Interviewer: A lone tyrosine sits among the acidic and greasy side chains of this site, on a bacterial HicB-like antitoxin domain. The binder is a nanobody, and numbering is sequential along each chain.

Target: MKNNSKQIYNYTVILEKEADGGYHAFCPVLKGCHSQGDSFEEAIENITEAIELYIESLRADNQSIPKEDLIVKPLSILA

Starting nanobody: DVQLVESGGGLVQPGGSLRLSCAASESFSKTRAAAWYRQGPGEQRELVAVIFTGDKMIYADSVKGRFTISRDNAKNMVYLLMSNLRPEDTAVYYCNRRSGSPWGQGTQVTVSS

The two are predicted to dock like this:
Amino acid sequence: MKNNSKQIYNYTVILEKEADGGYHAFCPVLKGCHSQGDSFEEAIENITEAIELYIESLRADNQSIPKEDLIVKPLSILA
Amino acid sequence: DVQLVESGGGLVQPGGSLRLSCAASESFSKTRAAAWYRQGPGEQRELVAVIFTGDKMIYADSVKGRFTISRDNAKNMVYLLMSNLRPEDTAVYYCNRRSGSPWGQGTQVTVSS
Repeated sequence: MKNNSKQIYNYTVILEKEADGGYHAFCPVLKGCHSQGDSFEEAIENITEAIELYIESLRADNQSIPKEDLIVKPLSILA
Repeated sequence: DVQLVESGGGLVQPGGSLRLSCAASESFSKTRAAAWYRQGPGEQRELVAVIFTGDKMIYADSVKGRFTISRDNAKNMVYLLMSNLRPEDTAVYYCNRRSGSPWGQGTQVTVSS
């Protein structure tokens, strides 16, 4: 059966503020999946598009789509 | 919303080269991932190459080693350099940010002797 499926994928995105006020965004589980934006909202929109395209490329190459097995833990360090 | 316009297609002999261009109406190549797709006669549209802002590039197996995707952030352009072209590369080529976004008119590439 041909399946034009859309599935929900849950991925963590990390945003890094840039010196000039914009944001760099990336998805750690999808190696090389990066974007930028002038605002937080723009960066989120752009990384969302990039993730969709990355998944599309994995499907086109008959590769499995990675499940996220990631833990993010903020640490407080006295130095 | 960004508009993407493809250009640079044409008629070329087998073994030849072409460079396709993707021009954007507003800032694009620096901030967003981009891809080239193609659709041959009677075929479904297929992904050809992807470029991310972090310099990762992904190619379909059928074009690997012959095609190069690149960007020029100063000109806000994305390119597809096609080398060693074959008749099966004949298609309308599209640039897009993902298959879920609206498609432009594309640019025709015809490879024949």

How should we read the outcomes?

Designer: Structures and outcomes alike are model predictions, untested by experiment. Each candidate is compared with the working design, the best so far. Edited residues always belong to the binder, and the residues they touch to the target.

Interviewer: What does alanine in place of Arg98 do?

Designer: Arg98, in CDR3, lies against target Glu49 and Glu52, forming a salt bridge with the latter. The candidate ranks lower. Alanine only grazes Glu52 and Leu53, so in this setting the lost charge pair probably goes uncompensated.

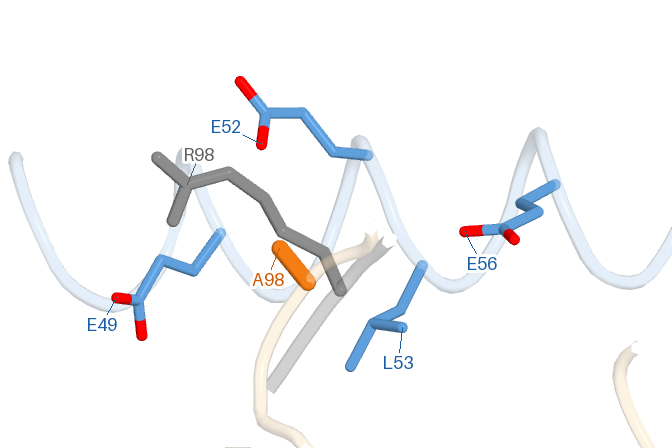
Alanine in place of Arg98 near Glu49 and Glu52, with the old side chain gray, the new one orange and target residues blue. In every panel, a dashed line is a polar contact in that particular model; the text goes by what most predictions agree on, which may be fewer bonds.

Interviewer: And lysine in place of Ala35, aspartate in place of Lys56 and valine in place of Ile58?

Designer: Ala35, in CDR1, touches target Leu53; in CDR2, Lys56 meets Gly32 and Tyr54, and Ile58 meets Ser57. Predicted affinity decreases sharply, and no reliable pose emerges. Lysine may crowd the greasy Leu53, but the edits cannot be separated.

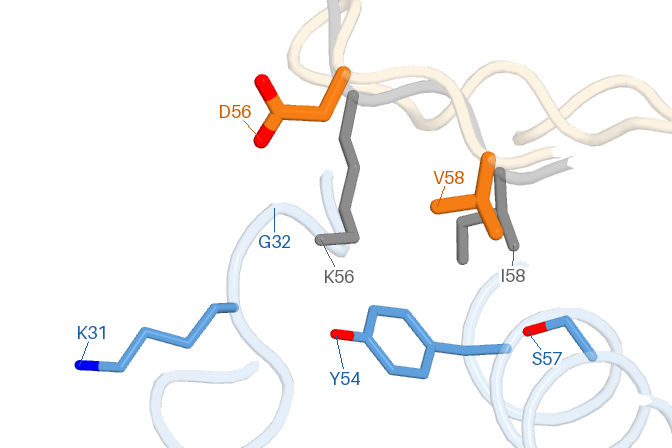
Valine in place of Ile58 and aspartate in place of Lys56, laid onto the earlier pose near Tyr54 and Ser57.

Interviewer: What about serine in place of Lys30, with lysine in place of Arg98?

Designer: Lys30 just brushes target Gln36, while Arg98 pairs with Glu52. The predicted effect is strongly negative. The binder's placement becomes uncertain even though position 98 keeps its charge, and the old contacts hardly explain so large a drop.

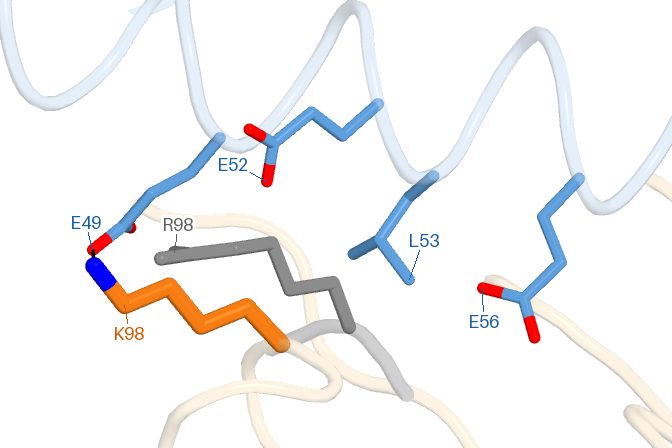
Lysine in place of Arg98, near Glu49 and Glu52.

Interviewer: Glutamine in place of Ala33?

Designer: Ala33, in CDR1, rests on target Ala50. This candidate ranks lower. Glutamine reaches Leu53 too, but binder Thr31 loses Gln36, backbone hydrogen bond included, and binder Phe52 loses Cys33. With these neighbours, the extra bulk seems to displace useful contacts.

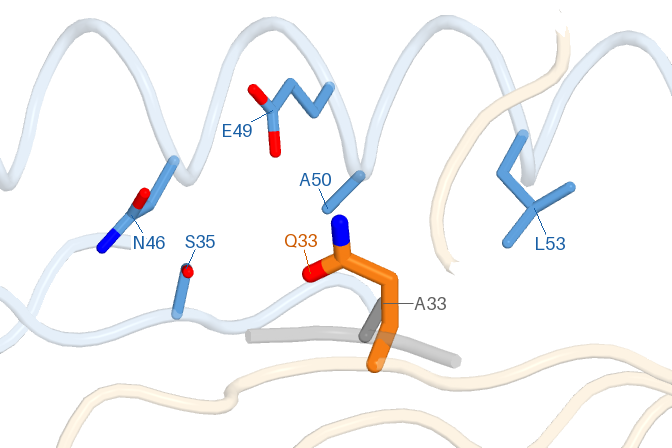
Glutamine in place of Ala33, near Ala50 and Leu53.

Interviewer: How does asparagine in place of Arg32 fare?

Designer: Arg32 leans on target Asn46 and makes a salt bridge with Glu49. Predicted affinity decreases. Asparagine scarcely reaches Ser35 and Asn46, while binder Thr31, Ala33 and Phe52 also lose contacts. A long, positive side chain probably helps seat the whole loop.

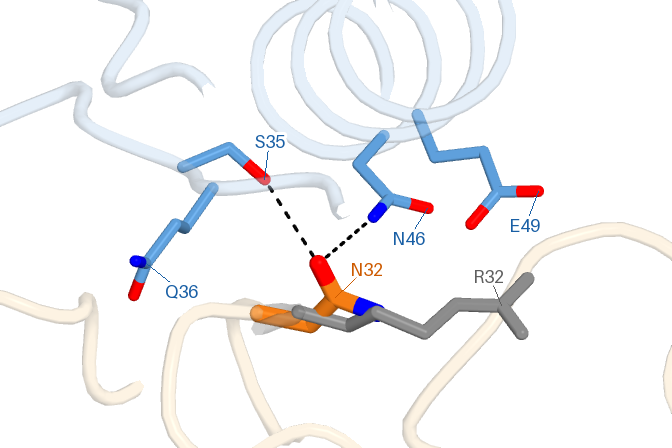
Asparagine in place of Arg32, near Asn46 and Glu49.

Interviewer: And leucine in place of Arg97?

Designer: Arg97, in CDR3, also forms a salt bridge with target Glu49. The predicted effect is negative. Leucine only skims Glu49 and Leu53, apparently gaining too little packing to repay the lost charge.

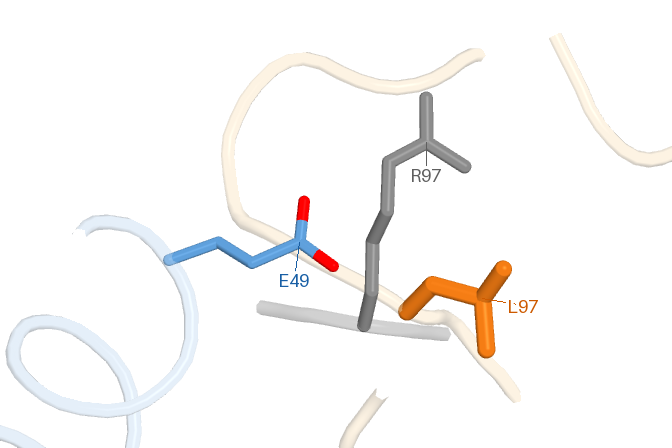
Leucine in place of Arg97, near Glu49.

Interviewer: Take glutamine in place of Arg32, glutamate in place of Arg97 and aspartate in place of Ser99.

Designer: Both arginines pair with target Glu49, and Ser99 hydrogen-bonds to Glu56. The candidate ranks far lower, with no dependable pose. Removing positive charges while adding negative ones probably sets up repulsion with this acidic helix.

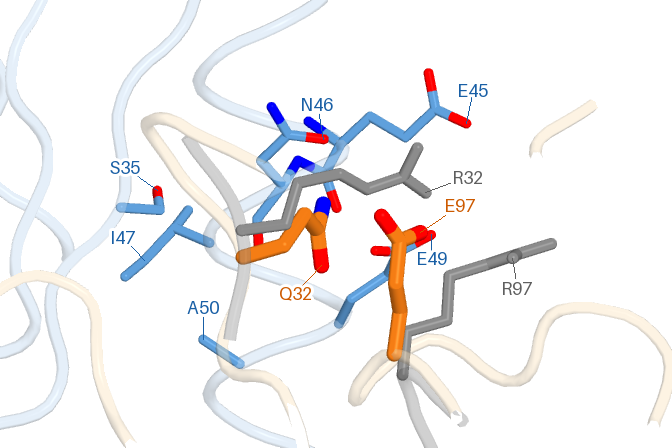
Glutamine in place of Arg32 and glutamate in place of Arg97, laid onto the earlier pose near Asn46 and Glu49.

Interviewer: What about serine in place of Arg98 and isoleucine in place of Ser99?

Designer: The old pair holds target Glu52 by a salt bridge and Glu56 by hydrogen bonds. Predicted affinity decreases. The new residues make only glancing contact, binder Thr53 loses its hydrogen bonds to the His34 and Ser35 backbone, and Thr31 stops packing on Gln36. Losing these polar links likely loosens the fit.

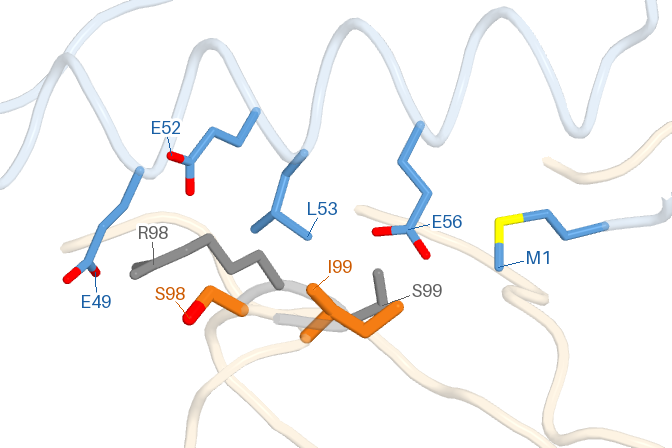
Serine in place of Arg98 and isoleucine in place of Ser99, near Glu52 and Glu56.

Interviewer: Lysine in place of Arg32, together with leucine in place of Phe52?

Designer: Arg32 pairs with target Glu49; Phe52, in CDR2, nestles against Cys33, Ala50 and Tyr54. The predicted effect is strongly negative, leaving no convincing pose. Charge and greasiness are preserved, so shape may matter at either position.

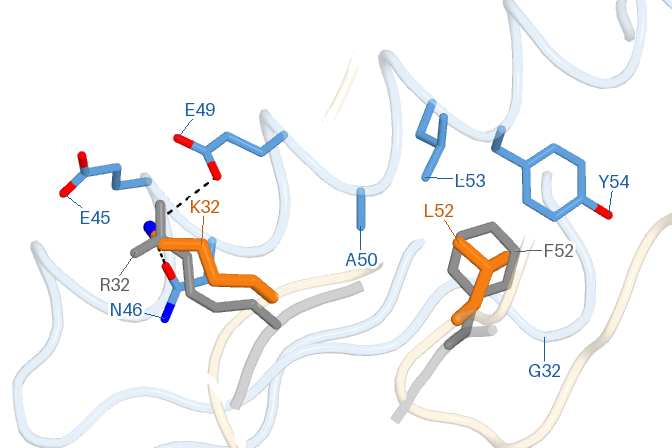
Leucine in place of Phe52 and lysine in place of Arg32, near Glu49, Ala50 and Tyr54.

Interviewer: Now leucine in place of Arg32, valine in place of Thr53 and arginine in place of Lys56.

Designer: Arg32 meets target Asn46 and Glu49, Thr53 hydrogen-bonds to the backbone of His34 and Ser35, and Lys56 touches Gly32 and Tyr54. The candidate ranks much lower and finds no clear placement. Losing a charge and a hydroxyl together may be responsible.

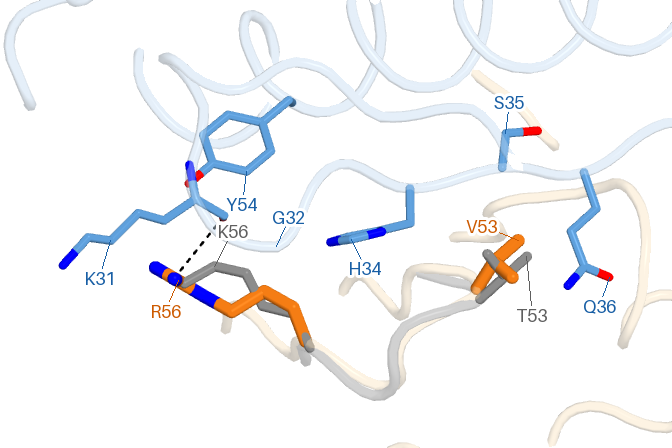
Valine in place of Thr53 and arginine in place of Lys56, near His34, Ser35 and Tyr54.

Interviewer: And arginine in place of Thr31, with proline in place of Phe52?

Designer: Thr31 shares a backbone hydrogen bond with target Gln36, and Phe52 covers the patch around Ala50. Predicted affinity decreases steeply, without a trustworthy pose. Proline removes the aromatic ring and could distort CDR2, though the arginine may contribute.

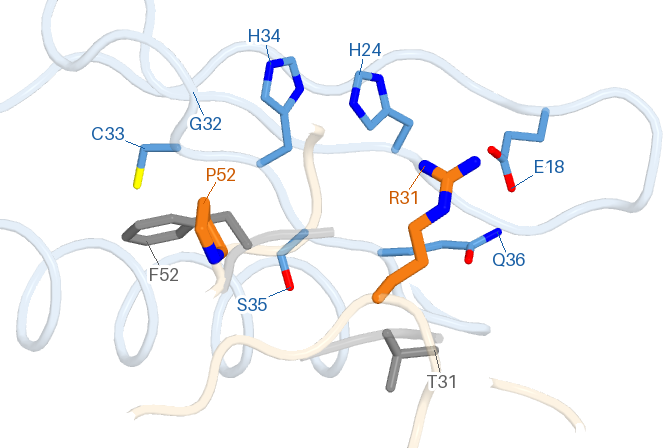
Arginine in place of Thr31 and proline in place of Phe52, near Cys33 and Gln36.

Interviewer: What happens with glycine in place of Ser99?

Designer: Ser99 hydrogen-bonds to target Glu56 through both backbone and side chain. This ranks far lower, and the pose becomes uncertain. Glycine lacks the hydroxyl and may also make CDR3 too flexible, which could explain the size of the drop.

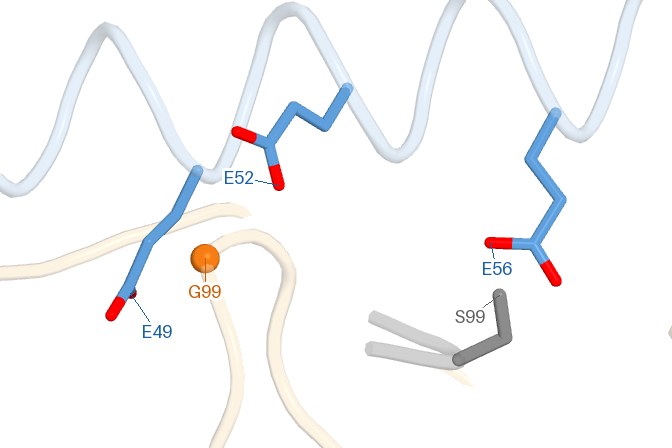
Glycine in place of Ser99, laid onto the earlier pose near Glu56.

Interviewer: Threonine in place of Ala35 and asparagine in place of Lys56?

Designer: Ala35 faces target Leu53, and Lys56 lies along Gly32 and Tyr54. The predicted effect is heavily negative, with no settled pose. Threonine may be too bulky or asparagine too short; neither is isolated.

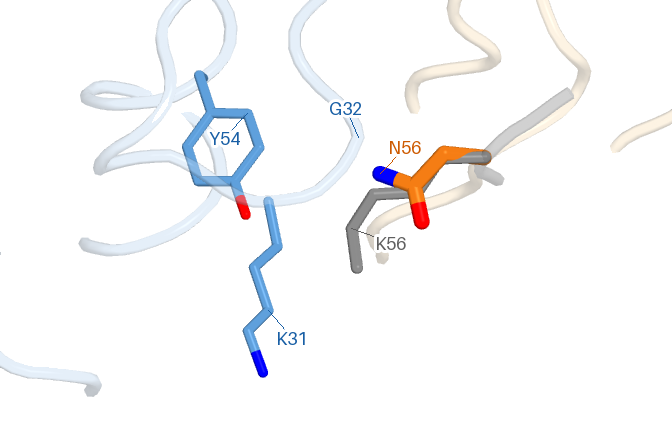
Asparagine in place of Lys56, near Gly32 and Tyr54.

Interviewer: How about tyrosine in place of Phe52?

Designer: The Phe52 ring sits against target Cys33, Ala50 and Tyr54. Predicted affinity decreases greatly, and no credible pose remains. Only a hydroxyl is added, suggesting that this snug, nonpolar spot has no room or partner for it.

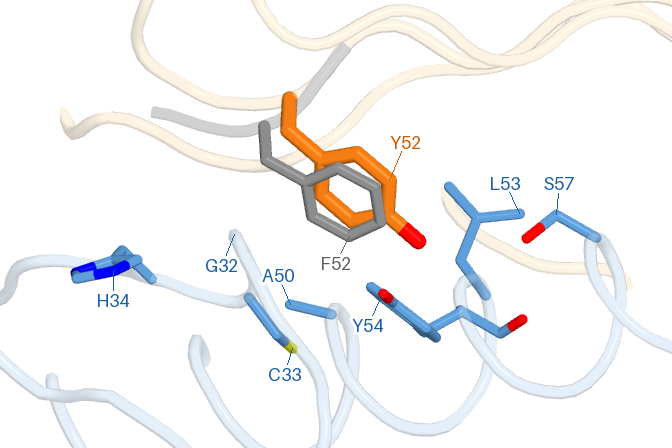
Tyrosine in place of Phe52, near Cys33, Ala50 and Tyr54.

Interviewer: And arginine in place of Ile58?

Designer: Ile58 touches only target Ser57. The candidate ranks higher and becomes the working design. Arginine runs along Tyr54, Ser57 and Leu58, hydrogen-bonds to Ser57 and forms a salt bridge with target Asp61. That acid lies near the binder's own Asp61, so a positive charge probably eases their repulsion. These gains appear to outweigh binder Thr53 losing its hydrogen bonds.

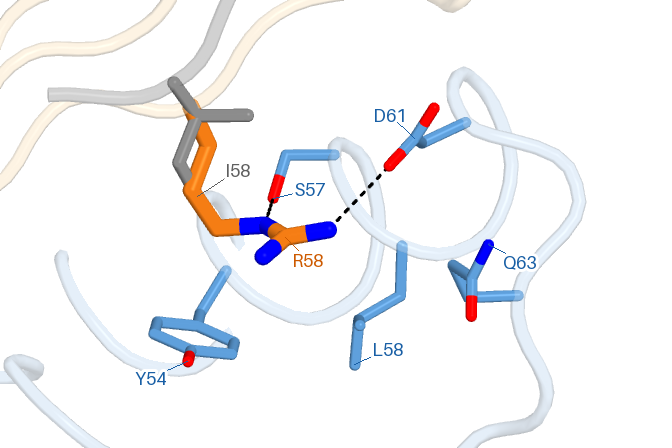
Arginine in place of Ile58, near Tyr54, Ser57, Leu58 and Asp61.

Interviewer: What about tyrosine in place of Thr53 and phenylalanine in place of Lys56?

Designer: Thr53 now rests on target His34 and Ser35, and Lys56 on Gly32. Predicted affinity increases, and both edits are carried forward. Tyr53 spreads over His24, His34, Ser35 and Gln36, with a backbone hydrogen bond to His34. Phe56 covers Lys31, Gly32 and Tyr54, while binder Arg98 switches its salt bridge from Glu52 to Glu49. The broad rings probably bury more surface, though their shares are unknown.

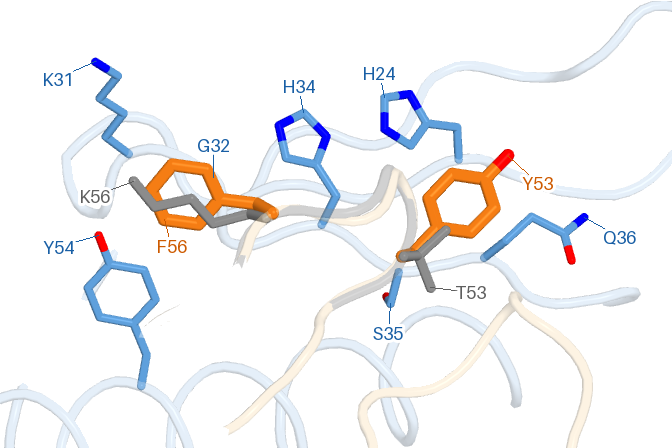
Tyrosine in place of Thr53 and phenylalanine in place of Lys56, near His24, Lys31, His34 and Tyr54.

Interviewer: Then proline in place of Ala33, alanine in place of Tyr53 and valine in place of Phe56?

Designer: Ala33 touches target Ala50, and the rings cover the His34 strand and Gly32 loop. The candidate ranks far lower. Proline adds Leu53, but Ala53 keeps only His34, Val56 keeps only Gly32, and binder Phe52 loses Cys33. Reduced coverage is a likely cause, though proline may also strain CDR1.

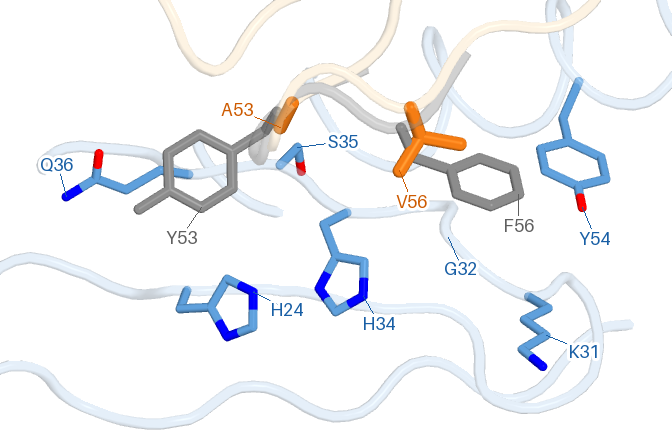
Alanine in place of Tyr53 and valine in place of Phe56, near Gly32, His34 and Tyr54.

Interviewer: Serine in place of Thr31, leucine in place of Phe52 and methionine in place of Phe56?

Designer: Thr31 holds target Gln36, Phe52 touches Cys33, Ala50, Leu53 and Tyr54, and Phe56 spans Lys31, Gly32 and Tyr54. The predicted effect is negative. Serine hydrogen-bonds to Gln36, but leucine gives up Leu53 and Tyr54, and methionine loses Lys31. The rings seem to fill this surface better.

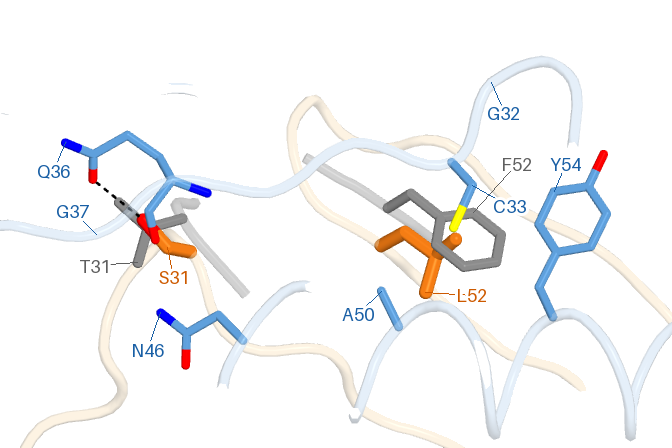
Leucine in place of Phe52 and serine in place of Thr31, near Cys33, Gln36, Ala50 and Tyr54.

Interviewer: And isoleucine in place of Thr31, glutamine in place of Ala33 and alanine in place of Arg98?

Designer: Thr31 has its backbone bond to target Gln36, Ala33 touches Ala50, and Arg98 pairs with Glu49. Predicted affinity increases, making this the working design. Ile31 has no lasting target contact, and Ala98 simply rests on Glu49. Gln33 hydrogen-bonds to Ser35 and the Asn46 backbone while touching Ala50 and Leu53. Binder Arg32 leaves Asn46 and Glu49 for a hydrogen bond to Gln36 and a salt bridge with Asp38.

Gln33 and Ala98 each rank lower alone in the starting design, so context evidently matters. A rearranged CDR1 may explain the gain, but no single edit can take credit.

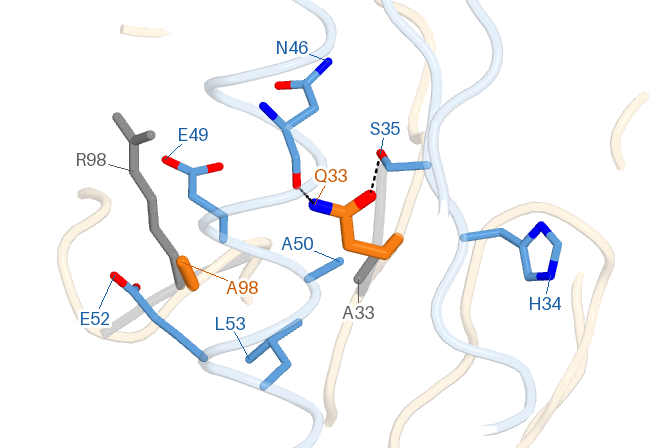
Glutamine in place of Ala33 and alanine in place of Arg98, near Ser35, Asn46 and Glu49.

Interviewer: Which design is best overall?

Designer: That last candidate, carrying Ile31, Gln33, Tyr53, Phe56, Arg58 and Ala98. It ranks far higher than the start, and its predicted interface is confident.

Final nanobody: DVQLVESGGGLVQPGGSLRLSCAASESFSKIRQAAWYRQGPGEQRELVAVIFYGDFMRYADSVKGRFTISRDNAKNMVYLLMSNLRPEDTAVYYCNRASGSPWGQGTQVTVSS

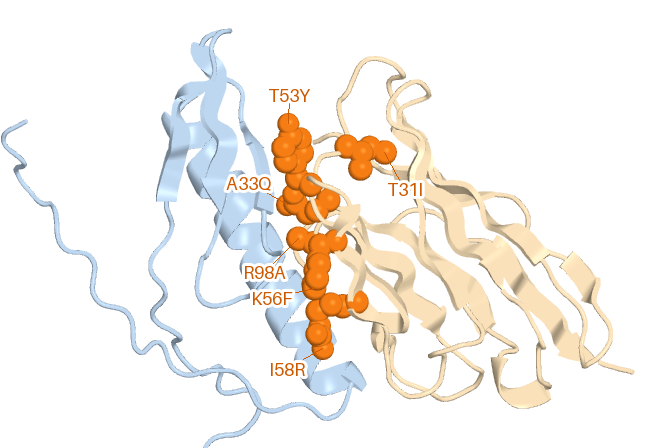
The whole final complex, with the target pale blue, the binder pale orange and side chains that differ from the start as orange spheres.

Interviewer: So what does this target want from a binder?

Designer: The predictions favor an aromatic CDR2: binder Phe52 on the nonpolar patch of target Cys33, Ala50, Leu53 and Tyr54, flanked by Tyr53 on the His34 strand and Phe56 on the Gly32 loop. Nearby, a small binder Ala35 accommodates target Leu53.

Around that core, they favor long positive side chains and hydrogen-bond donors. Binder Arg58 reaches target Asp61, Arg32 ends up paired with Asp38 and Glu42, and Tyr37 and Ser99 hydrogen-bond to Glu56. Binder Gln33, bridging target Ser35 and Asn46, is favored only alongside the other edits.

They disfavor a hydroxyl on binder Phe52, shrinking the CDR2 rings, replacing Ser99, adding acids opposite the acidic helix, and removing an arginine's salt bridge without gaining contacts elsewhere.